# Changing a minibinder against a Lepeophtheirus salmonis death domain-containing protein

Our target is a death domain-containing protein from Lepeophtheirus salmonis.

Target sequence: MNEFNVEDLCLELTKKCVSWRRLGTMCDFSYACLDRLYGDCDNDDAIMIHKILVRWILCRDKEATYFALKKILEELGQDASIVFESWMSRNLALT

Starting minibinder: LQFQREFIDYLRQDLPASDDAAKIARLIRVIVDNFEKQKAKIRAAGDKARAKELEELMDMLDKIINDAIKKFPNSPALKEIKDLKARLDALRAN

The two are predicted to dock like this:
């Protein structure tokens, strides 16, 4: 995946009140890492979600696939899954 | 065509994992719509390398559509999936 393509996804996830703590845990970040990262986000959950996803994409490289992200977001709930599927379809329609 | 390839890879993995035939049909429709647009652009540009790449992606989508037909033989979405196969066949013949 390209880390520059996730900004709109992160805004939509924030609107659905997706927990950055749960997202960060599903992305295999430690609580200590997540707490330090959040300290730099000025209490902005959208910035935090964006930082988590960008770090995940860069860390996992070839394994950061759209399907891998879909599996992560499914564990966060139906709202996150719906947001992801809409975002995938919209990105392709615009390409 | 890199995003289209990633979308096909997503769909290839999502089909076995999904019981929602209507969702699968919608995903197939979105990529078939895109392939029609891409073929028109590639043809206008005379880009033979991209034309070959698109043919490979259409072949991959054809296999996915055939698997979807086998997986959802009794779904209300089956008619749309078969219509999408016909659209893809027409696109591949040109």
């Amino acid at each position: 995946m390209n880390e520059f393509n996730v900004e709109d996804l992160c805004l939509e996830l924030t609107k659905k009140c997706v927990s950055w703590r749960r997202l960060g845990t599903m992305c295999d970040f430690s609580y200590a890492c997540l707490d330090r990262l959040y300290g730099d986000c000025d209490n902005d959950d959208a910035i935090m979600i964006h930082k988590i996803l960008v770090r995940w994409i860069l860390c996992r490289d070839k394994e950061a696939t759209y399907f891998a992200l879909k599996k992560i977001l499914e564990e966060l709930g139906q709202d996150a899954s719906i947001v992801f599927e809409s975002w995938m379809s919209r990105n392709l329609a615009l390409t | 065509l890199q995003f289209q390839r990633e979308f096909i890879d997503y769909l290839r993995q999502d089909l076995p994992a999904s019981d929602d035939a209507a969702k699968i049909a919608r995903l197939i429709r979105v990529i078939v719509d895109n392939f029609e647009k891409q073929k028109a652009k590639i043809r206008a540009a005379g880009d033979k390398a991209r034309a070959k790449e698109l043919e490979e992606l259409m072949d991959m989508l054809d296999k996915i559509i055939n698997d979807a037909i086998k997986k959802f033989p009794n779904s209300p979405a089956l008619k749309e999936i078969k219509d999408l196969k016909a659209r893809l066949d027409a696109l591949r013949a040109n």

Every structure and binding effect here is a computed estimate, and none has been tested by experiment.

## Q13->R

Our first mutant, Q13->R, is predicted to bind far worse than the starting design, which remains the incumbent. The glutamine sits in the binder's first helix, against target F67. With arginine, the complex cannot be modelled reliably. Perhaps a longer, charged side chain fits poorly beside that ring.

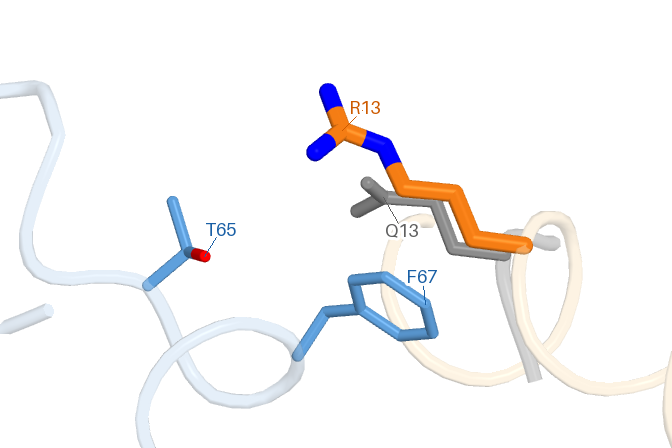
Q13->R near target T65 and F67, with the old side chain gray, the new one orange and target residues blue. Dashes in these pictures mark polar contacts in a single prediction; the text goes by what most predictions agree on, which may be fewer bonds.

## F3->L/R26->P

F3->L/R26->P comes out far behind in the prediction. Binder F3, in the first helix, rests against target Y66, N91 and L92, while binder R26, in the second, has no lasting partner. The mutant finds no dependable placement. Leucine removes a ring and proline can disrupt a helix, so either could be responsible.

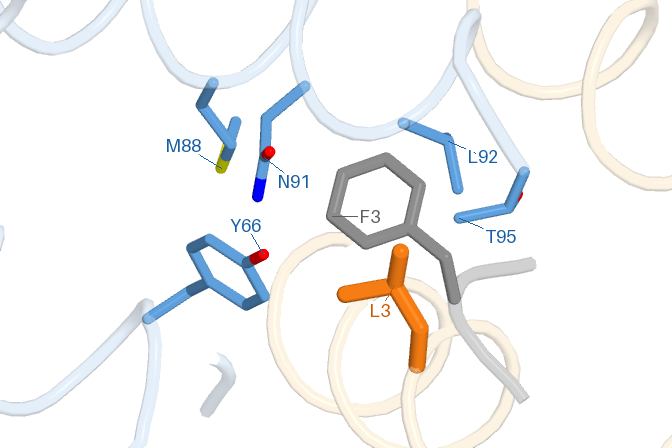
F3->L beside target Y66, M88, N91, L92 and T95.

## F7->R/D14->N

For F7->R/D14->N, the predicted effect is strongly negative. In the binder's first helix, F7 lies on target M88 and L92, and D14 forms a salt bridge with target K70. We put a charge onto a greasy patch and neutralize a charge that had a partner. Both could contribute to the uncertain binding mode.

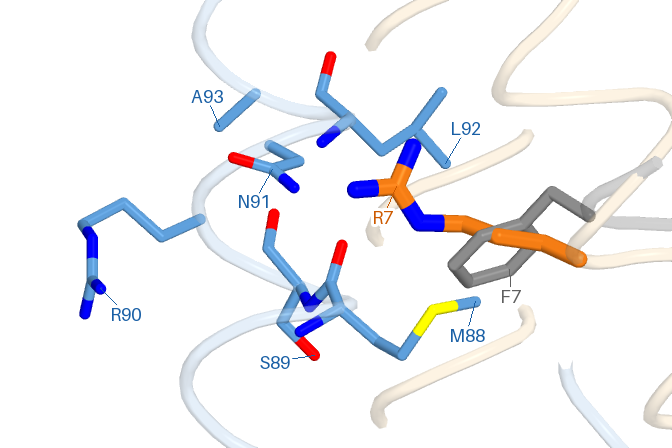
F7->R near target M88 and L92, with the mutant laid onto the earlier design's pose.

## R26->H/I31->P

With R26->H/I31->P, the modelled interface deteriorates severely. Both positions are in the binder's second helix, where I31 touches target L92 and R26 makes no consistent contact. No reliable complex emerges. Proline, which lacks a backbone hydrogen-bond donor, is the natural suspect in mid-helix, though histidine is not tested separately.

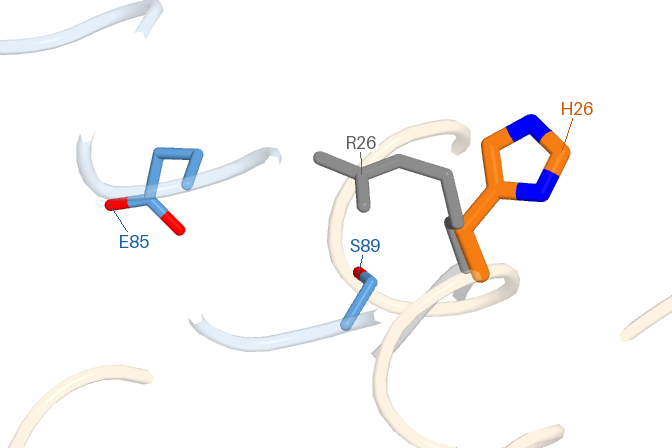
R26->H near target E85 and S89.

## A17->E

A17->E leaves predicted binding about level, and we keep the incumbent. At this first-helix position, glutamate retains alanine's contact with target F67 and adds a salt bridge to target K71. Meanwhile, binder F3 trades target Y66 and N91 for T95, and binder V30 leaves target S89. Those shifts may offset the new bridge.

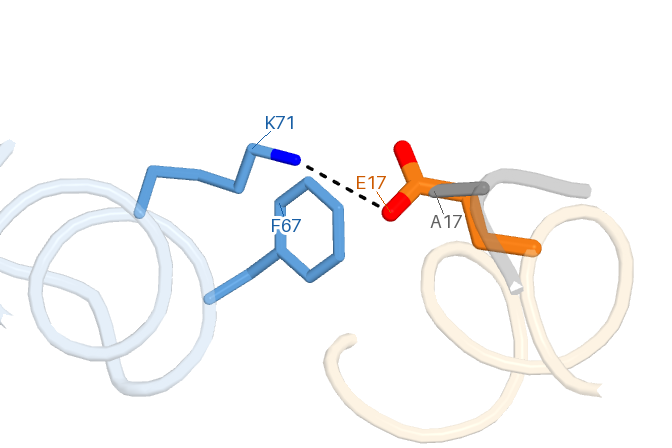
A17->E beside target F67 and K71.

## F3->L

On its own, F3->L is predicted to diminish binding sharply. Where the binder's ring met target Y66, N91 and L92, leucine gives us no trustworthy arrangement. This change is enough to explain the earlier result with R26->P, and being hydrophobic is evidently not sufficient here.

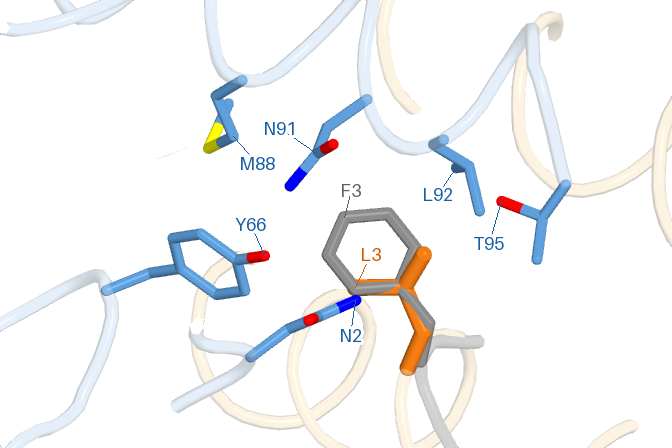
F3->L among target N2, Y66, M88, N91, L92 and T95.

## D14->L

The mutant D14->L comes out behind in the prediction. The binder gives up its salt bridge to target K70, and leucine only grazes target F67. Binder F3, Q4 and N34 all pick up contacts with target T95, but these apparently cannot make up for the lost charge pair.

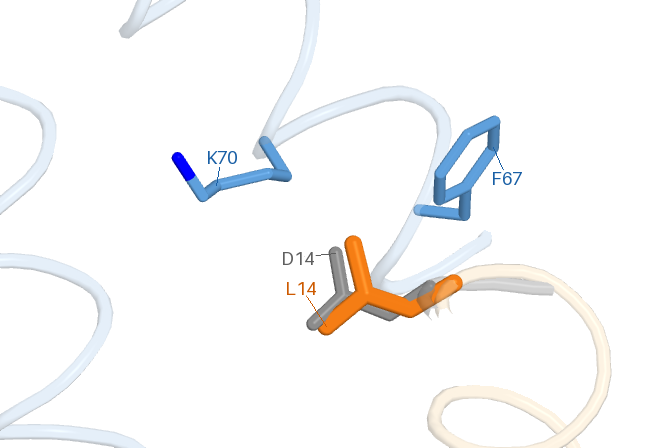
D14->L beside target F67 and K70.

## V30->F/N34->F

V30->F/N34->F is predicted to bind much worse. In the binder's second helix, V30 touches target S89 and L92, while N34 leans on L92 and hydrogen-bonds to its backbone. The mutant has no convincing docked position. The rings may crowd this surface, and phenylalanine cannot supply that hydrogen bond.

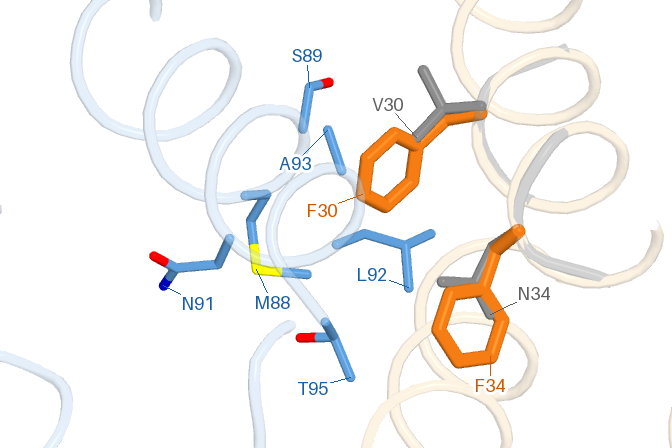
V30->F/N34->F near target S89, L92 and A93, with the mutant laid onto the earlier design's pose.

## F3->W/Q13->A

The predicted effect of F3->W/Q13->A is large and negative. We enlarge the binder's ring beside target Y66, N91 and L92, and trim the side chain that meets target F67. The model no longer settles on a complex, and we cannot separate added bulk from lost contact.

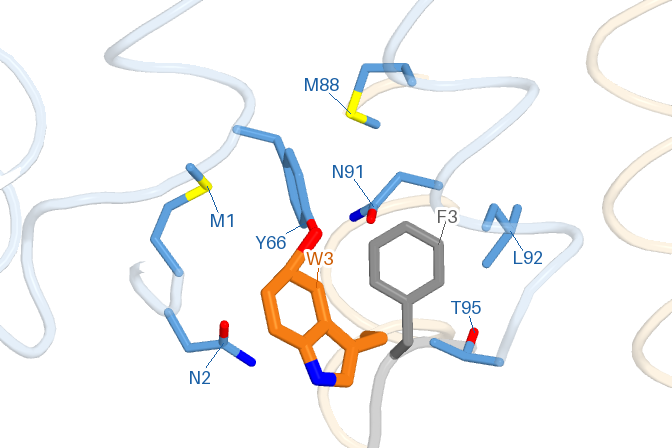
F3->W near target Y66, M88, N91, L92 and T95.

## A17->V/K23->L

A17->V/K23->L also falls far behind in the prediction. Binder A17 touches target F67, and K23, in the binder's second helix, bridges to target E85 despite the like charge of target K70 nearby. The mutant's placement is unreliable. Leucine cannot form that bridge, and branched valine may suit a helix less well than alanine.

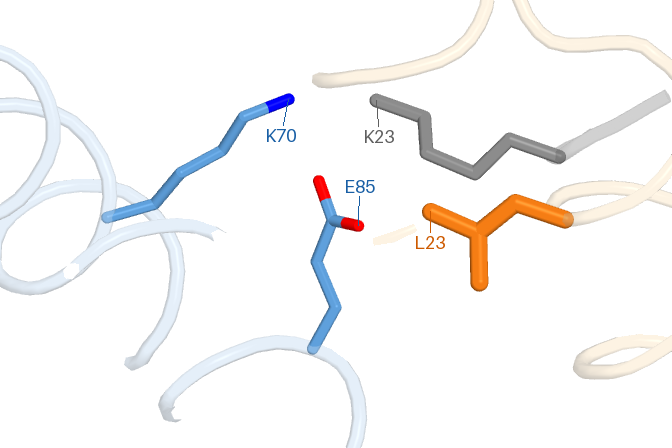
K23->L near target K70 and E85.

## F3->P

With F3->P, the modelled interface improves, and we have a new incumbent. Proline touches target T95 in place of Y66, N91 and L92. Binder F7 gains target Y66 and T95, and binder V30 moves from target S89 to A93. Binder I31 loses its contact with target L92, and binder N34 its hydrogen bond there.

Proline is often tolerated in a helix's first turn, and may let its neighbors settle differently. The contacts alone do not explain why it helps where leucine hurts.

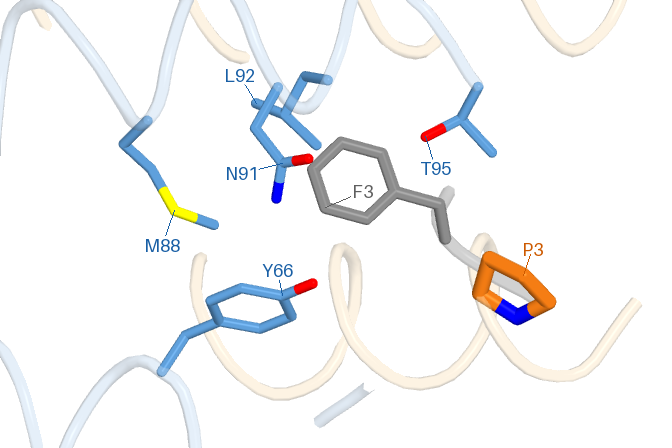
F3->P beside target Y66, M88, N91, L92 and T95.

## A17->E/K41->R

Added to that design, A17->E/K41->R is predicted to boost binding, so both changes join the incumbent. Glutamate again keeps target F67 and bridges to target K71. Position 41, in the binder's second helix, has no steady partner before or after. Binder P3 and F7 lose target T95, and binder V30 loses target A93.

The bridge is a tempting explanation, but A17->E alone was neutral in the starting design, so we cannot assign the credit.

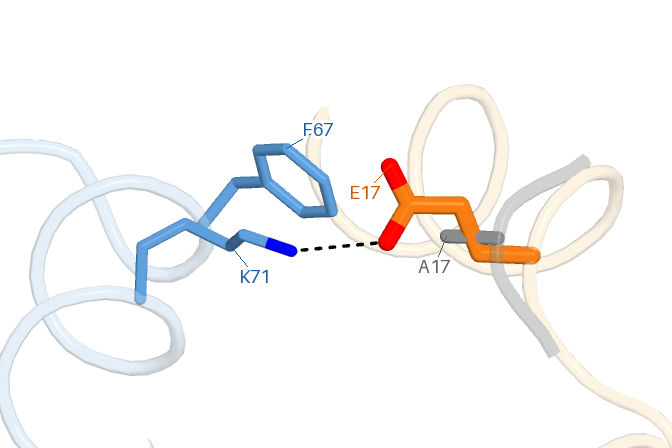
A17->E beside target F67 and K71.

## E6->Y/Y10->M

E6->Y/Y10->M is predicted to bind far worse than the incumbent. In the binder's first helix, E6 meets target Y66, and Y10 nestles among target Y66, F67, K70, F84 and M88. No credible complex remains. Flexible methionine may be a poor substitute for that broad ring, although the new tyrosine could also interfere.

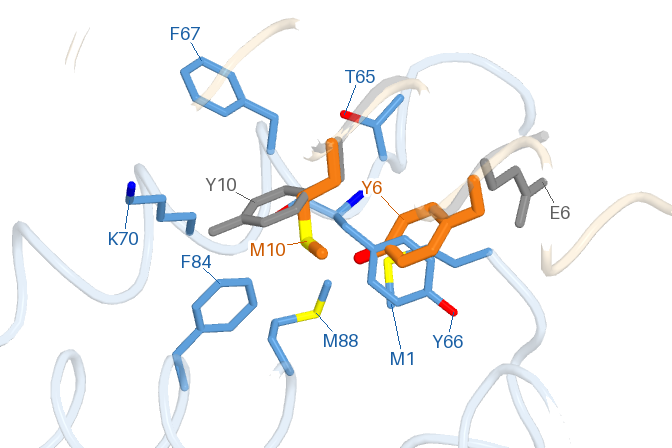
E6->Y/Y10->M near target Y66, F67, K70, F84 and M88, with the mutant laid onto the earlier design's pose.

## N34->V

N34->V makes little difference to the prediction and is not kept. Binder N34 now touches target L94 and hydrogen-bonds to its backbone, whereas valine rests on target L92. Binder P3 and Q4 gain contacts with target T95, and binder K37 bonds to the backbone of target A93. These may compensate for the missing asparagine.

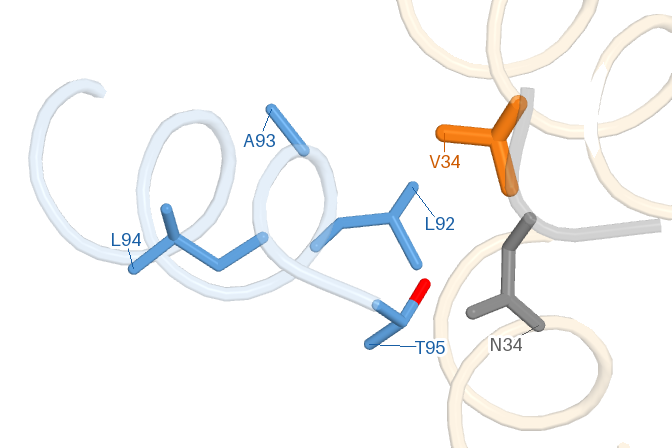
N34->V beside target L92, A93, L94 and T95.

## F7->H

For F7->H, the predicted effect is roughly neutral, and the incumbent stays. The binder's phenylalanine lies against target M88 and L94, while histidine meets L92 and T95, hydrogen-bonding to the latter. Binder V30 gains target A93, and binder E17 approaches the like charge of target E74. A smaller, polar ring seems acceptable here.

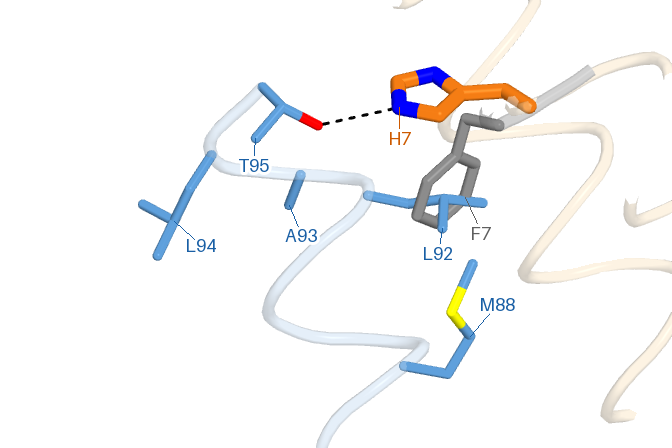
F7->H among target M88, L92, A93, L94 and T95.

## E17->L/K23->W

The modelled interface deteriorates drastically with E17->L/K23->W. Binder E17 bridges to target K71, and binder K23 to target E85. Neither replacement can form a salt bridge, and the mutant's position becomes uncertain. Lost charge pairing is a plausible cause, as is tryptophan's bulk.

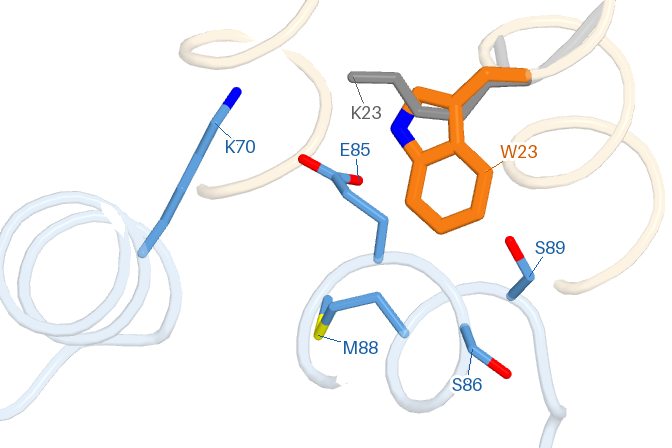
K23->W near target K70, E85 and S89, with the mutant laid onto the earlier design's pose.

## E17->M/R26->K

E17->M/R26->K is predicted to diminish binding. Methionine keeps the binder's contact with target F67 but loses the bridge to target K71. At binder position 26, lysine merely brushes target S89, as arginine did. That points toward the lost bridge, though the paired change prevents a firm conclusion.

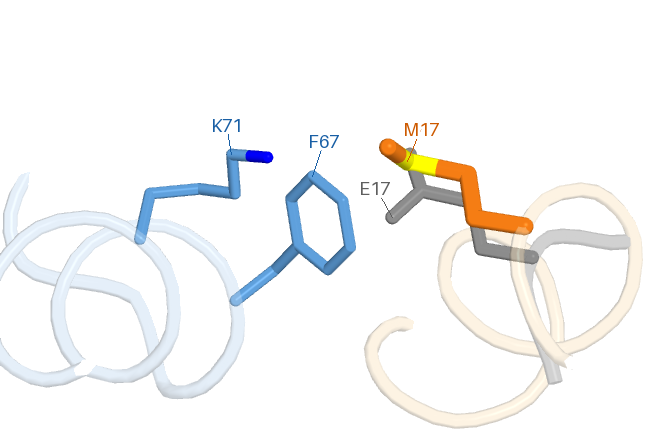
E17->M beside target F67 and K71.

## V30->A

V30->A comes out about even in the prediction, so we keep valine. In the incumbent it only skims target S89, whereas alanine sits against target L92. Binder I31 also gains L92, and binder P3 and K37 reach target T95. This position appears to need little bulk.

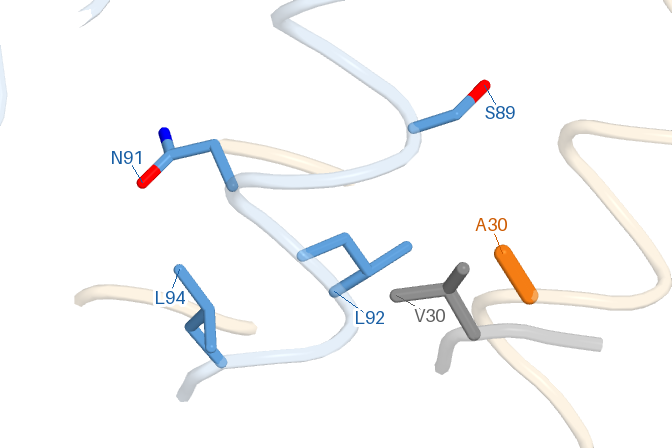
V30->A near target S89, N91, L92 and L94.

## K23->R

K23->R comes out ahead in the prediction and becomes the incumbent. Arginine keeps the salt bridge to target E85 and now also lies against that residue, still close to the positive charge of target K70. Its longer reach and flat charged group may suit E85 better.

Elsewhere, binder Y10 gains a hydrogen bond to target E85 and leaves target F84. Binder P3 gains target T95, binder Q4 gains target L92, and binder E17 loses target F67.

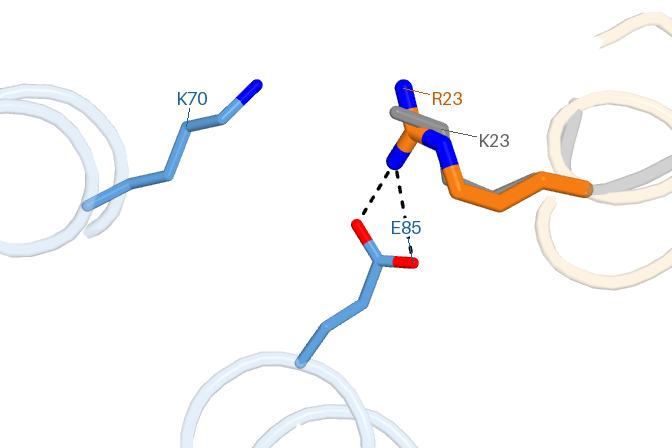
K23->R beside target K70 and E85, with the old binder laid onto the new pose.

## What the target wants

The best design overall carries F3->P/A17->E/K23->R/K41->R. It is predicted to bind far better than the start, with a confidently modelled interface.

Final sequence: LQPQREFIDYLRQDLPESDDAARIARLIRVIVDNFEKQKARIRAAGDKARAKELEELMDMLDKIINDAIKKFPNSPALKEIKDLKARLDALRAN

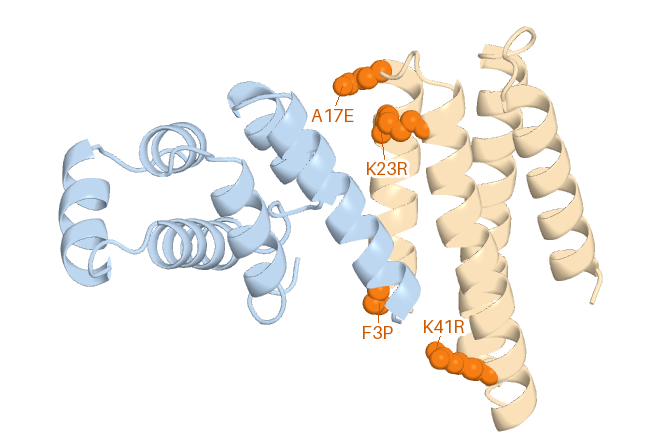
The final complex, with the target pale blue, the binder pale orange and the changed side chains as orange spheres.

The predictions favor a hydrophobic core flanked by matched charges. Binder Y10 lies among target Y66, F67, K70 and M88 and hydrogen-bonds to E85. Binder F7 covers target M88 and L92, with histidine tolerated. Binder E6 and Q13 meet target Y66 and F67, respectively.

For charges, the models favor acids at binder positions 14 and 17, facing target K70 and K71, and arginine at 23, facing target E85. The evidence is cleanest for 14 and 23, where single changes shift the outcome.

Toward the target's C-terminus, proline is preferred at binder position 3. Binder V30, I31 and N34 gather around target L92, while binder N34, K37 and Q38 hydrogen-bond to the nearby target backbone. Modest side chains seem sufficient at 30 and 34.

The predictions argue against leucine at binder positions 3 or 14 and arginine at 13. Less certainly, since these changes come in pairs, they discourage prolines within the second helix, large rings at 30 and 34, arginine at 7, replacing Y10, and hydrophobic substitutes at 17 and 23.